The target is dihydroorotase from Arenibacter; the sequence shown may be only one domain of it.
Target sequence: MKTVLTALYFFLGITLLQASTTTNELDDLEVGSVLMIGSPSANLYEHIEVPRMNFIIKKGGIPNYKTLFQSKVIVSKMEVMPDGSKVVHLKRQNGKRFFNSHSYIKARLKEAIDTEELVRL
Starting binder, a minibinder of 89 residues: SEEYRRFMRRILRRILARLESVEFEDDEDEVEDDPNFYAERRALRTIQRLRRNGASEDAMLRVFIRTLHLYPGSAYYFALFLSDEEPEQ

The two are predicted to dock like this:
């Protein structure tokens, strides 16, 4: 019986360790990470700071917001806010501007991932 | 009326001032849902081309007025183009 209990504790510890190490924590995301824009969590994206239509239009862009869905993006910058939260700059993976007007957009990293507005690849 | 044309000429001059800092790209292949957006965009590009070619202000005014006549909903997009909010520094 002692050998079986010891094996159980060992496997339980391995399982807890593996669960801790196999979760994709936000700490693994860094500048250069590739993500995909998912569905908005409401009528609009709440955690991706999508430019307002007038700013797009004033720059000569096209407010084709549906093109965001399933776009591949690269983290180009990561800012740590005073409260410890992270804001990322996202560029299109293909090097083109969002809406022909914006070279990057910002997102609140944790909230965007948690709501699947950003999706890990 | 003369009053209407004077008002529209004032708006056109604001459009021309804003167009000095804008370049349009021709590489959009995507379907747009709003013909009023396309009407406004086509008008802006035509006006910009006319100015570059030395056309009269009256020629540009005719494009602007005709666009508003054919696509009254384009007024919304002209207003967005002329908004006074600063986009960024």
């Amino acid at each position: 019986m002692k050998t079986v209990l010891t094996a159980l504790y060992f496997f339980l510890g391995i399982t807890l360790l593996q669960a801790s190490t196999t979760t994709n924590e936000l700490d693994d995301l860094e500048v250069g990470s590739v993500l995909m824009i998912g569905s908005p969590s409401a009528n609009l994206y709440e955690h991706i700071e999508v430019p307002r239509m007038n700013f797009i239009i004033k720059k000569g862009g096209i407010p084709n917001y549906k093109t965001l869905f399933q776009s591949k993006v690269i983290v180009s910058k990561m800012e740590v806010m005073p409260d410890g939260s992270k804001v990322v700059h996202l560029k299109r993976q293909n090097g083109k501007r969002f809406f022909n007007s914006h070279s990057y957009i910002k997102a609140r990293l944790k909230e965007a991932i948690d709501t699947e507005e950003l999706v890990r690849l | 009326s003369e009053e209407y044309r004077r008002f529209m000429r004032r708006i056109l001059r604001r459009i021309l001032a804003r167009l000095e800092s804008v370049e349009f790209e021709d590489d959009e292949d995507e379907v747009e849902d709003d013909p009023n957006f396309y009407a406004e965009r086509r008008a802006l590009r035509t006006i910009q081309r006319l100015r570059r070619n030395g056309a009269s202000e009256d020629a540009m005014l005719r494009v602007f007025i005709r666009t508003l006549h054919l696509y009254p909903g384009s007024a919304y997009y002209f207003a967005l183009f002329l908004s006074d909010e600063e986009p960024e520094q």
Every structure, and every change in binding described here, is a computer model's prediction; nothing has been measured in a lab.

Q: Hey, valine 31 to glutamate together with serine 83 to aspartate: good idea or bad idea for binding? Both residues sit in binder loops. Val31 has no steady contact with the target. Ser83 hydrogen-bonds to the target's Asn54, and its backbone hydrogen-bonds to the target's Lys58.

A: Good idea: predicted affinity rises, and this variant becomes the current lead. Asp83 keeps both hydrogen bonds and now also rests against Asn54, while Glu31 only grazes Ile62 and Asn64. Binder Glu30 loses its packing on the target's Thr67. An acid close to Lys58 probably suits that positive charge, but the two swaps arrive together, so neither can claim the gain.

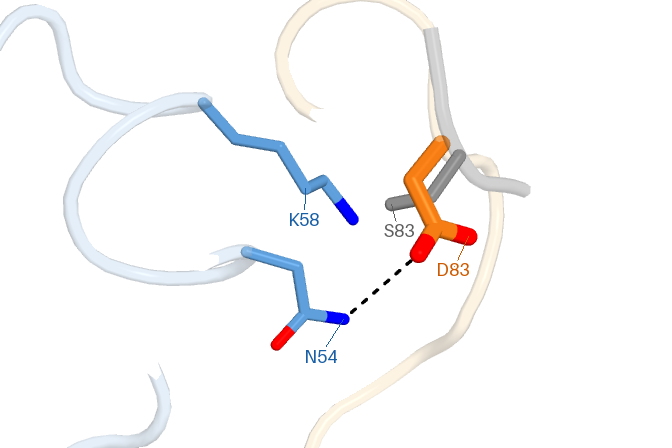
Serine 83 to aspartate, with the old side chain in gray, the new one in orange, and the target's Asn54 and Lys58 in blue. The close-ups each come from a single predicted structure, whose polar contacts are dashed; the text goes by what most predictions agree on, which may be fewer bonds.

Q: I'm planning to introduce phenylalanine 24 to serine and phenylalanine 81 to tryptophan. What happens to binding? Phe24, in a loop, packs on the target's Gly60. Phe81, in the binder's last helix, packs on Ile57.

A: Binding is predicted to fall sharply, so the lead stays as it is. The model can't settle on a placement it trusts, which leaves no new contacts to read. Serine is small and polar, so it likely gives up the greasy surface Phe24 offers. Whether the tryptophan hurts as well can't be told from this pair.

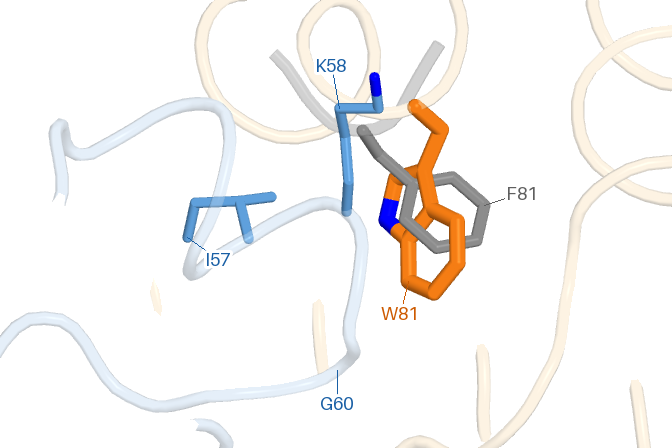
Phenylalanine 81 to tryptophan, laid onto the earlier design's pose, near the target's Ile57, Lys58 and Gly60.

Q: Any binding benefit from glutamate 32 to tyrosine? Glu32 is a loop residue that has only a faint touch on the target's Asn64.

A: Yes, a predicted benefit, and the swap is carried forward into a new current lead. Tyr32 now packs against the target's Ile62 and Pro63. Both are nonpolar, so a large aromatic side chain is probably a better match for them than a charged one with little to hold.

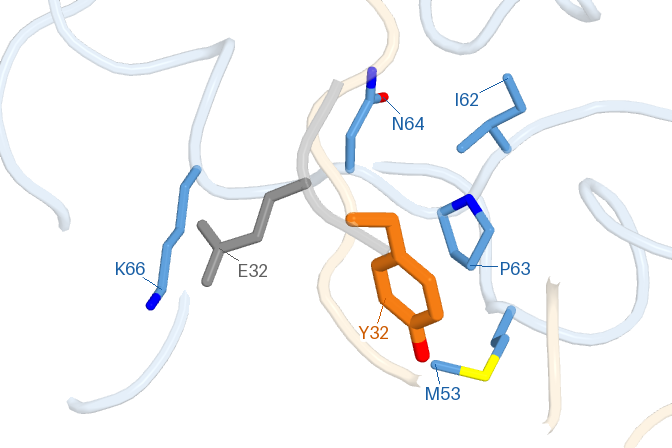
Glutamate 32 to tyrosine, with the target's Met53, Ile62, Pro63, Asn64 and Lys66.

Q: Hey, proline 87 to glutamate: good idea or bad idea for binding? Pro87 lies in the loop near the binder's C-terminus and packs on the target's Phe55.

A: Good idea; the model expects tighter binding, and this variant takes over as the current lead. Glu87 keeps the packing on Phe55 and adds a salt bridge to Lys59 and a hydrogen bond to His102. Elsewhere, binder Tyr76 now packs on Met53, and Asp83 forms a salt bridge with Lys58. The likely reason is charge: an acid can pair with Lys59, and proline can't.

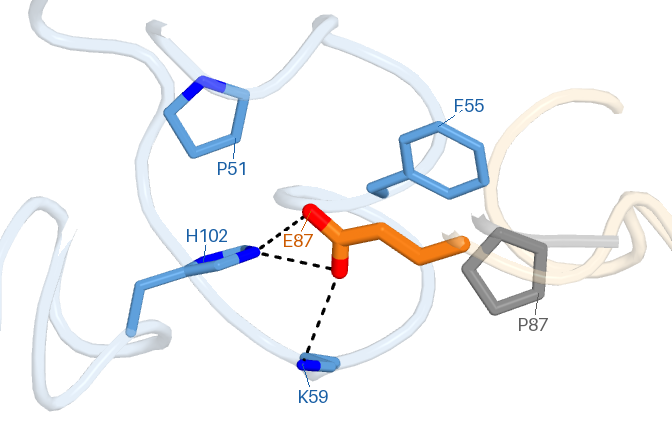
Proline 87 to glutamate, with the target's Pro51, Phe55, Lys59 and His102.

Q: I'm planning to introduce phenylalanine 81 to lysine. What happens to binding? In the current lead, Phe81 packs on both Ile57 and Lys58 of the target.

A: Predicted binding drops a long way, and the swap is not kept. Lys81 still packs on Ile57 but no longer on Lys58. Binder Arg41 loses its packing on Gly60 and its hydrogen bond to the backbone of Gly61, and Asp83 no longer packs on Asn54. A second positive charge near Lys58 is probably unwelcome where an aromatic ring used to sit.

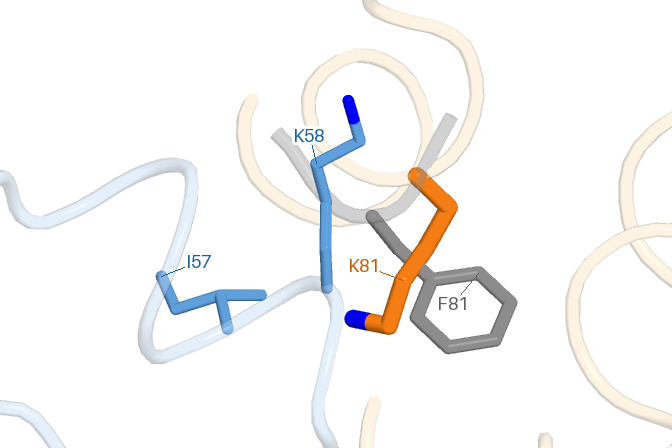
Phenylalanine 81 to lysine, with the target's Ile57 and Lys58.

Q: Any binding benefit from tyrosine 77 to leucine plus glutamate 86 to valine? Tyr77, in the last helix, packs on the target's Ile57. Glu86, in the loop that follows, just brushes Phe55.

A: None; the model calls the pair a serious liability, and the lead is unchanged. Leu77 only skims Ile57, Val86 lightly meets Phe55 and Lys58, and binder Tyr76 lets go of Met53. Leucine is smaller than tyrosine and has no ring, which may explain the thinner contact at Ile57. Still, this variant alone can't divide the blame between the two swaps.

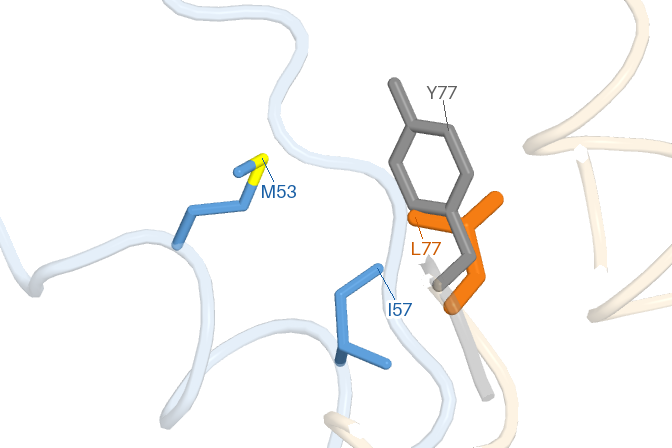
Tyrosine 77 to leucine, with the target's Met53 and Ile57.

Q: Hey, threonine 67 to serine: good idea or bad idea for binding? This is the binder's own Thr67, in its third helix, and it has no steady contact with the target.

A: Bad idea; predicted binding falls heavily, and the lead stands. Ser67 doesn't meet the target either, yet the whole pose shifts. Three contacts vanish: Tyr76 on Met53, the Asp83 salt bridge with Lys58, and the Glu85 salt bridge with Arg52. Those losses go along with the drop, but the contacts don't explain why so small a swap away from the interface sets them off.

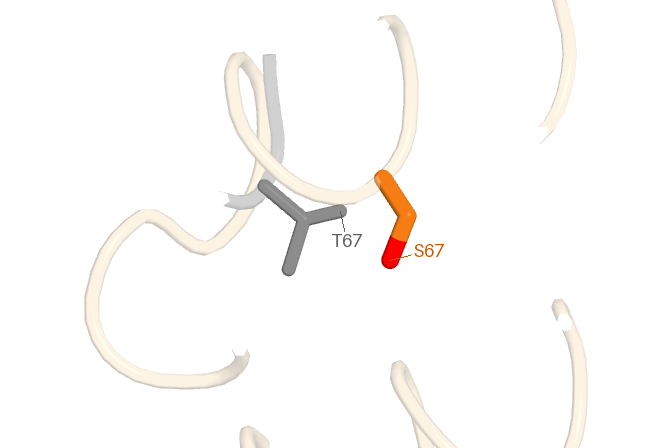
Threonine 67 to serine in the binder, with no target residue close enough to be drawn.

Q: I'm planning to introduce aspartate 83 to glutamine. What happens to binding? Asp83 hydrogen-bonds to and packs on the target's Asn54. It also reaches Lys58 twice, through a backbone hydrogen bond and a side-chain salt bridge.

A: Binding is predicted to decrease, so aspartate stays in the lead. Gln83 keeps everything on that list except the salt bridge. This is a single swap, and the one listed difference is the lost pairing with Lys58. The missing negative charge is therefore the likely reason.

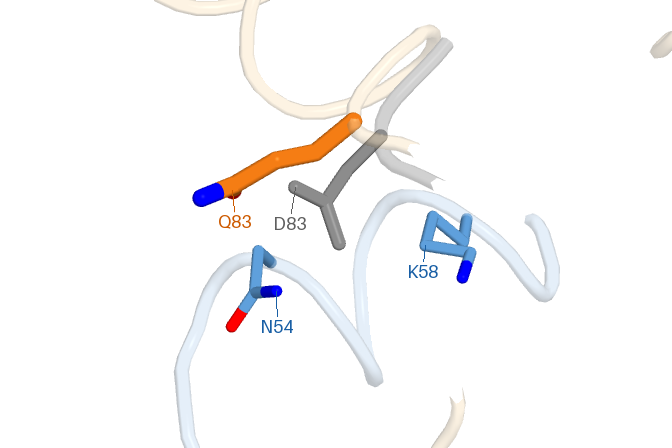
Aspartate 83 to glutamine, with the target's Asn54 and Lys58.

Q: Any binding benefit from aspartate 27 to asparagine and glutamate 85 to leucine? Asp27 forms a salt bridge with the target's Lys96 and packs on Asn100. Glu85 has a salt bridge to Arg52, a hydrogen bond to Asn54, packing on Phe55 and a backbone hydrogen bond to Lys58.

A: No, the prediction is weaker binding, and neither swap is kept. Asn27 packs on Ile62 and Asn100. Leu85 holds on to Phe55 and the backbone bond but loses Arg52 and Asn54. Tyr76 also leaves Met53, and Asp83 drops its salt bridge with Lys58. Removing two acids that face basic residues is a plausible cause, though the shares can't be separated.

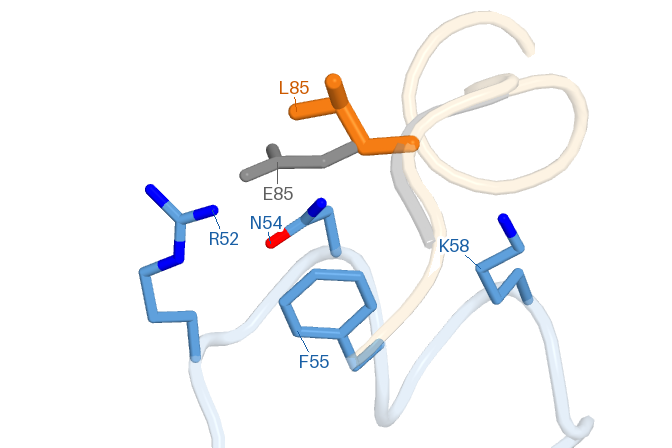
Glutamate 85 to leucine, with the target's Arg52, Asn54, Phe55 and Lys58.

Q: Hey, phenylalanine 37 to leucine: good idea or bad idea for binding? Phe37, in the binder's second helix, packs on three target residues: Ile57, Ile62 and Pro63.

A: Bad idea, says the model: binding weakens, and phenylalanine stays. Leu37 reaches only Ile62. There are gains nearby, with Glu23 making a backbone hydrogen bond to Arg97 and Glu25 packing on Arg97 and Asn100. But Arg41 loses its packing on Gly60, and Asp83 its salt bridge with Lys58. Leucine is probably too small to cover what the aromatic ring covers.

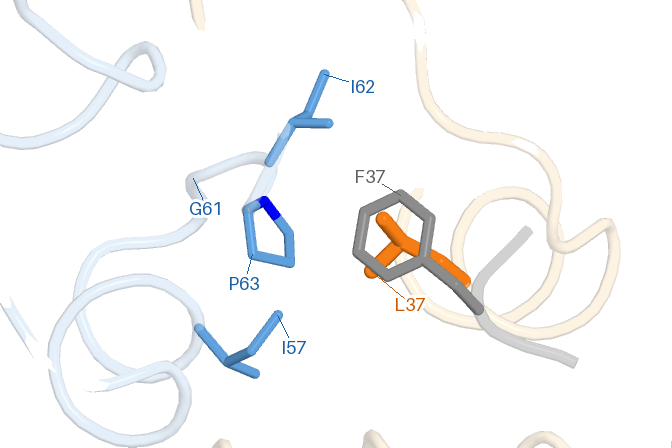
Phenylalanine 37 to leucine, with the target's Ile57, Gly61, Ile62 and Pro63.

Q: I'm planning to introduce aspartate 27 to glycine and tyrosine 76 to phenylalanine. What happens to binding? Asp27 pairs with the target's Lys96 and packs on Asn100, while Tyr76 packs on Met53.

A: Predicted binding stays about where it is, so the lead isn't replaced. Gly27 has no side chain to offer and merely grazes Ile62 and Asn100. Phe76 still packs on Met53, as expected of a similar aromatic ring. The Lys96 salt bridge looks dispensable here, unless one swap is hiding the cost of the other.

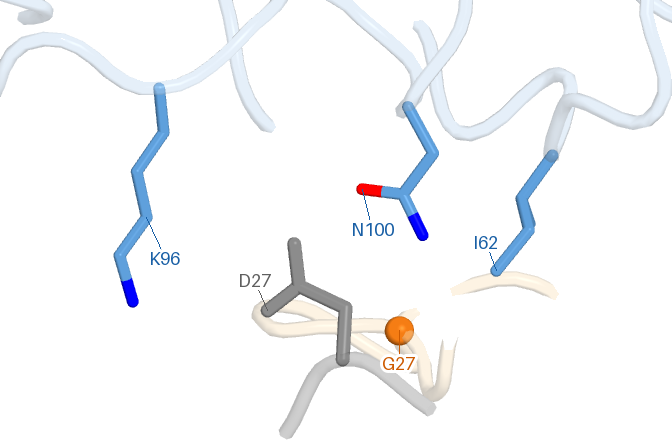
Aspartate 27 to glycine, with the target's Ile62, Lys96 and Asn100.

Q: Any binding benefit from glutamate 30 to arginine? Glu30 is a loop residue whose backbone hydrogen-bonds to the target's Asn64.

A: No benefit, no harm in the prediction, and the lead keeps its glutamate. Arg30 packs on Ile62 instead, and neighboring Asp29 picks up a backbone hydrogen bond to Asn64. One contact seems to stand in for another, which may be why reversing the charge costs so little.

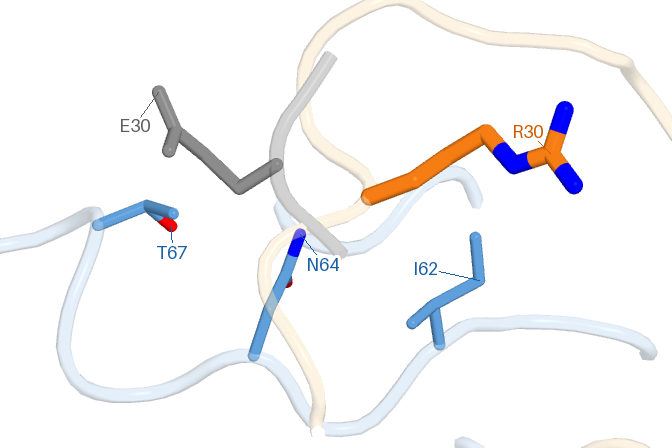
Glutamate 30 to arginine, with the target's Ile62, Asn64 and Thr67.

Q: Hey, tyrosine 77 to phenylalanine: good idea or bad idea for binding? Tyr77 packs on the target's Ile57, and this swap removes only its hydroxyl group.

A: Bad idea; a large loss of affinity is predicted, and tyrosine stays. The model finds no placement it can stand behind, so there are no contacts to compare. Since the ring remains, the polar hydroxyl probably matters, but nothing here shows how.

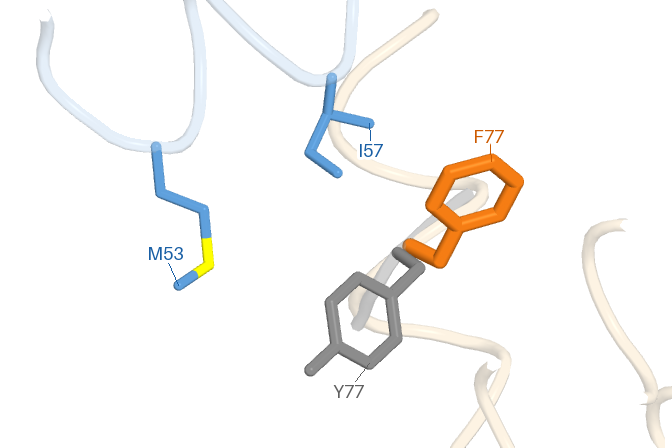
Tyrosine 77 to phenylalanine, laid onto the earlier design's pose, with the target's Met53 and Ile57.

Q: I'm planning to introduce arginine 18 to glutamine and leucine 80 to tryptophan. What happens to binding? Arg18, in the first helix, sits near the target's Lys58, like charge beside like. Leu80 packs on Met53, Asn54 and Ile57.

A: A steep decrease is predicted, and the lead holds. Gln18 packs on Lys58, and Trp80 touches the same three residues as before. New contacts even appear: a Glu23 backbone hydrogen bond to Arg97, and salt bridges from Glu30 to Arg92 and Asp33 to Lys66. In exchange, Tyr32 leaves Pro63, Phe37 leaves Ile57, and Arg41 loses its hydrogen bond to Gly60's backbone. Tryptophan's bulk may push neighbors away, but the pairing leaves that open.

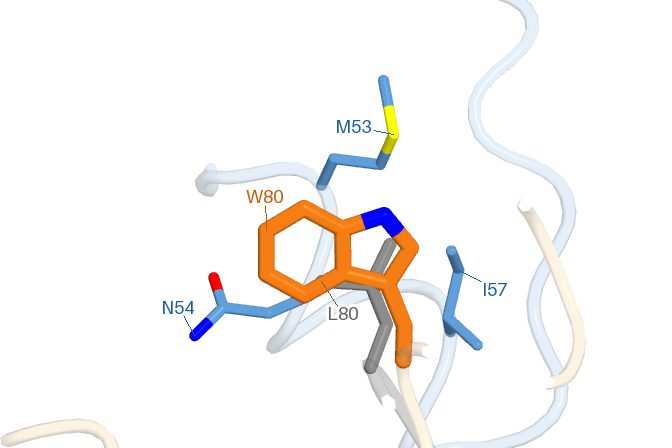
Leucine 80 to tryptophan, with the target's Met53, Asn54 and Ile57.

Q: Any binding benefit from arginine 41 to phenylalanine? Arg41, in the second helix, hydrogen-bonds to the backbone of the target's Gly60 and Gly61 and packs on Gly60.

A: Neither benefit nor harm is predicted, so arginine remains. Phe41 packs on Ile62, a sensible match between nonpolar groups, and Glu25 now packs on Arg97. Against that, Asp29 loses its salt bridge with Arg92, Tyr76 its packing on Met53, and Asp83 its salt bridge with Lys58. The new packing may offset those losses.

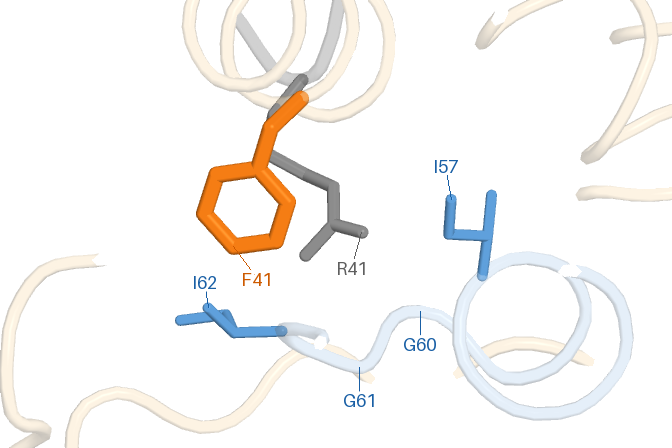
Arginine 41 to phenylalanine, with the target's Ile57, Gly60, Gly61 and Ile62.

Q: Hey, glutamate 30 to aspartate: good idea or bad idea for binding? The charge stays and the side chain gets shorter. Glu30's listed contact is its backbone hydrogen bond to the target's Asn64.

A: Bad idea; the model predicts a large drop, and the lead is untouched. Asp30 only skims Ile62 and Asn64. Asp29 gains a backbone hydrogen bond to Asn64, but Asp83 loses its salt bridge with Lys58. That loss may contribute, yet the contacts don't account for so big a fall, especially when arginine is tolerated at this position.

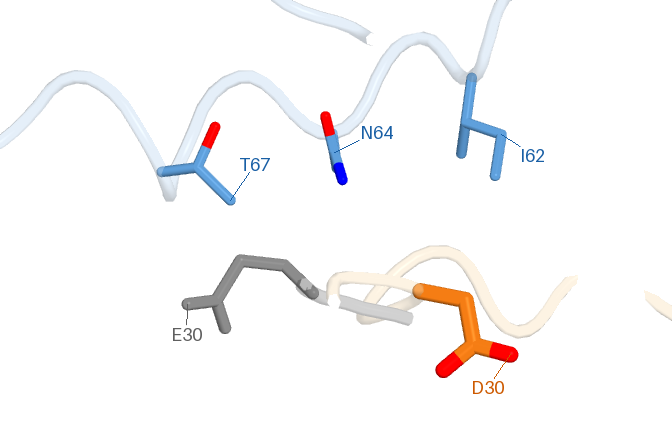
Glutamate 30 to aspartate, with the target's Ile62, Asn64 and Thr67.

Q: I'm planning to introduce glutamate 25 to aspartate. What happens to binding? Glu25, in a loop, forms a salt bridge with the target's Arg97.

A: Binding stays put in the prediction, and the lead doesn't change. Asp25 gives up Arg97 and only lightly touches Asn100, probably because its side chain is shorter. Asp29 gains a backbone hydrogen bond to Asn64, and Glu31 packs on the target's Thr67, which may make up the difference.

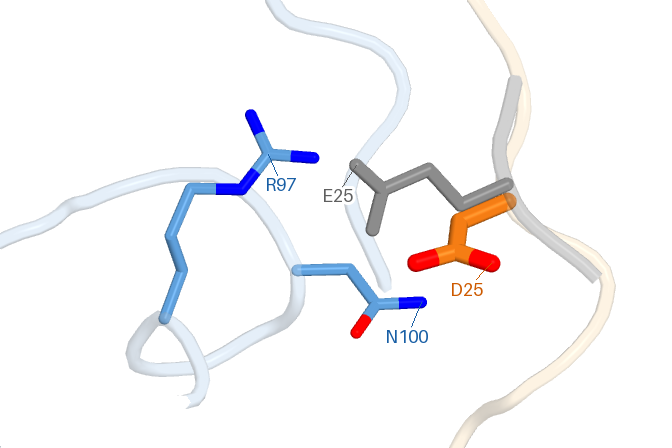
Glutamate 25 to aspartate, with the target's Arg97 and Asn100.

Q: Any binding benefit from arginine 41 to tyrosine? Arg41 still has its hydrogen bonds to the backbone of Gly60 and Gly61, and its packing on Gly60.

A: None; it is predicted to be a major liability, and arginine stays again. The model gives no pose worth trusting. Phenylalanine at this same position holds steady, so an aromatic ring isn't a problem in itself, and the contacts offer no explanation for the gap between the two.

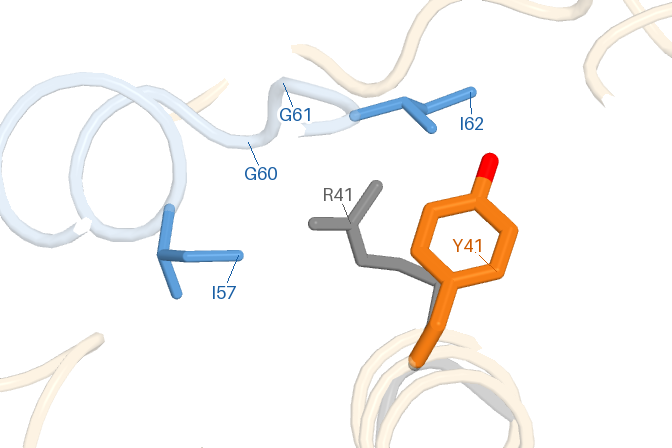
Arginine 41 to tyrosine, laid onto the earlier design's pose, with the target's Ile57, Gly60, Gly61 and Ile62.

Q: Hey, aspartate 84 to proline with glutamate 87 to proline: good idea or bad idea for binding? Asp84 barely meets the target's Lys58. Glu87 packs on Phe55, pairs with Lys59 and hydrogen-bonds to His102.

A: Bad idea; predicted binding drops, and both acids stay. Pro84 grazes Lys58 much as before, while Pro87 keeps only Phe55. Arg41 moves its packing from Gly60 to Ile62, Asp29 loses its salt bridge with Arg92, and Tyr76 loses Met53. Giving up the charge that pairs with Lys59 is a likely part of the cost, though proline 84 may add to it.

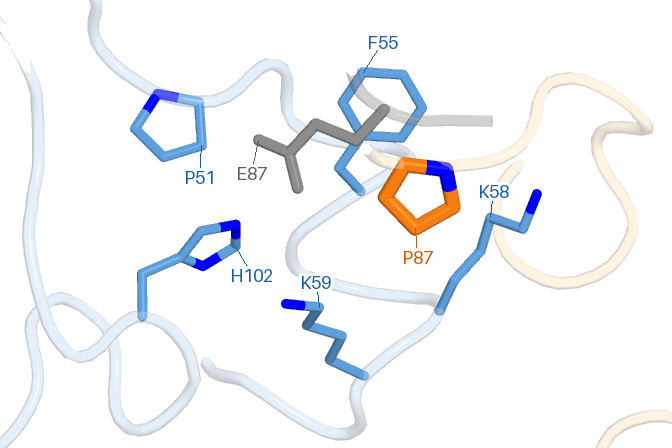
Glutamate 87 to proline, with the target's Pro51, Phe55, Lys58, Lys59 and His102.

The best design overall is therefore the lead set by proline 87 to glutamate. It carries four swaps from the start: Glu31, Tyr32, Asp83 and Glu87. Its predicted binding is far better than the starting design's.
Final binder sequence: SEEYRRFMRRILRRILARLESVEFEDDEDEEYDDPNFYAERRALRTIQRLRRNGASEDAMLRVFIRTLHLYPGSAYYFALFLDDEEEEQ

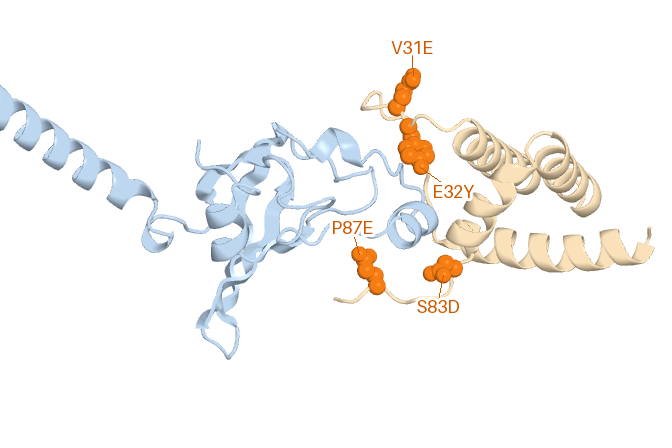
The whole final complex, with the target in pale blue, the binder in pale orange, and the side chains that differ from the start as orange spheres.

So what does this target want from a binder? The predictions favor large nonpolar or aromatic side chains over its greasy patch of Met53, Ile57, Ile62 and Pro63. Phe37 does better than leucine there, Tyr32 better than glutamate, and Phe81 far better than lysine. Tyr77 looks especially demanding, since losing just its hydroxyl is predicted to cost a great deal. Leu80 packs on the same patch, but its tryptophan variant came with a second swap, so the lesson there is uncertain.

Around that patch, the predictions favor acids facing the target's basic residues. Asp83 opposite Lys58 and Glu87 opposite Lys59 have the clearest support. Glu85 opposite Arg52 probably helps, though it is tested only alongside another swap. Not every salt bridge counts equally: Glu25 can shorten to aspartate without predicted loss, and Asp27 may be replaceable too.

What to avoid, on these predictions, is a positive charge at position 81, a smaller side chain at 37, and neutral replacements at 83. Positions 30 and 41 call for caution, because each tolerates one swap and suffers badly from another, for reasons the contacts don't show. The binder's Thr67 adds a last warning: a residue that never meets the target can still matter.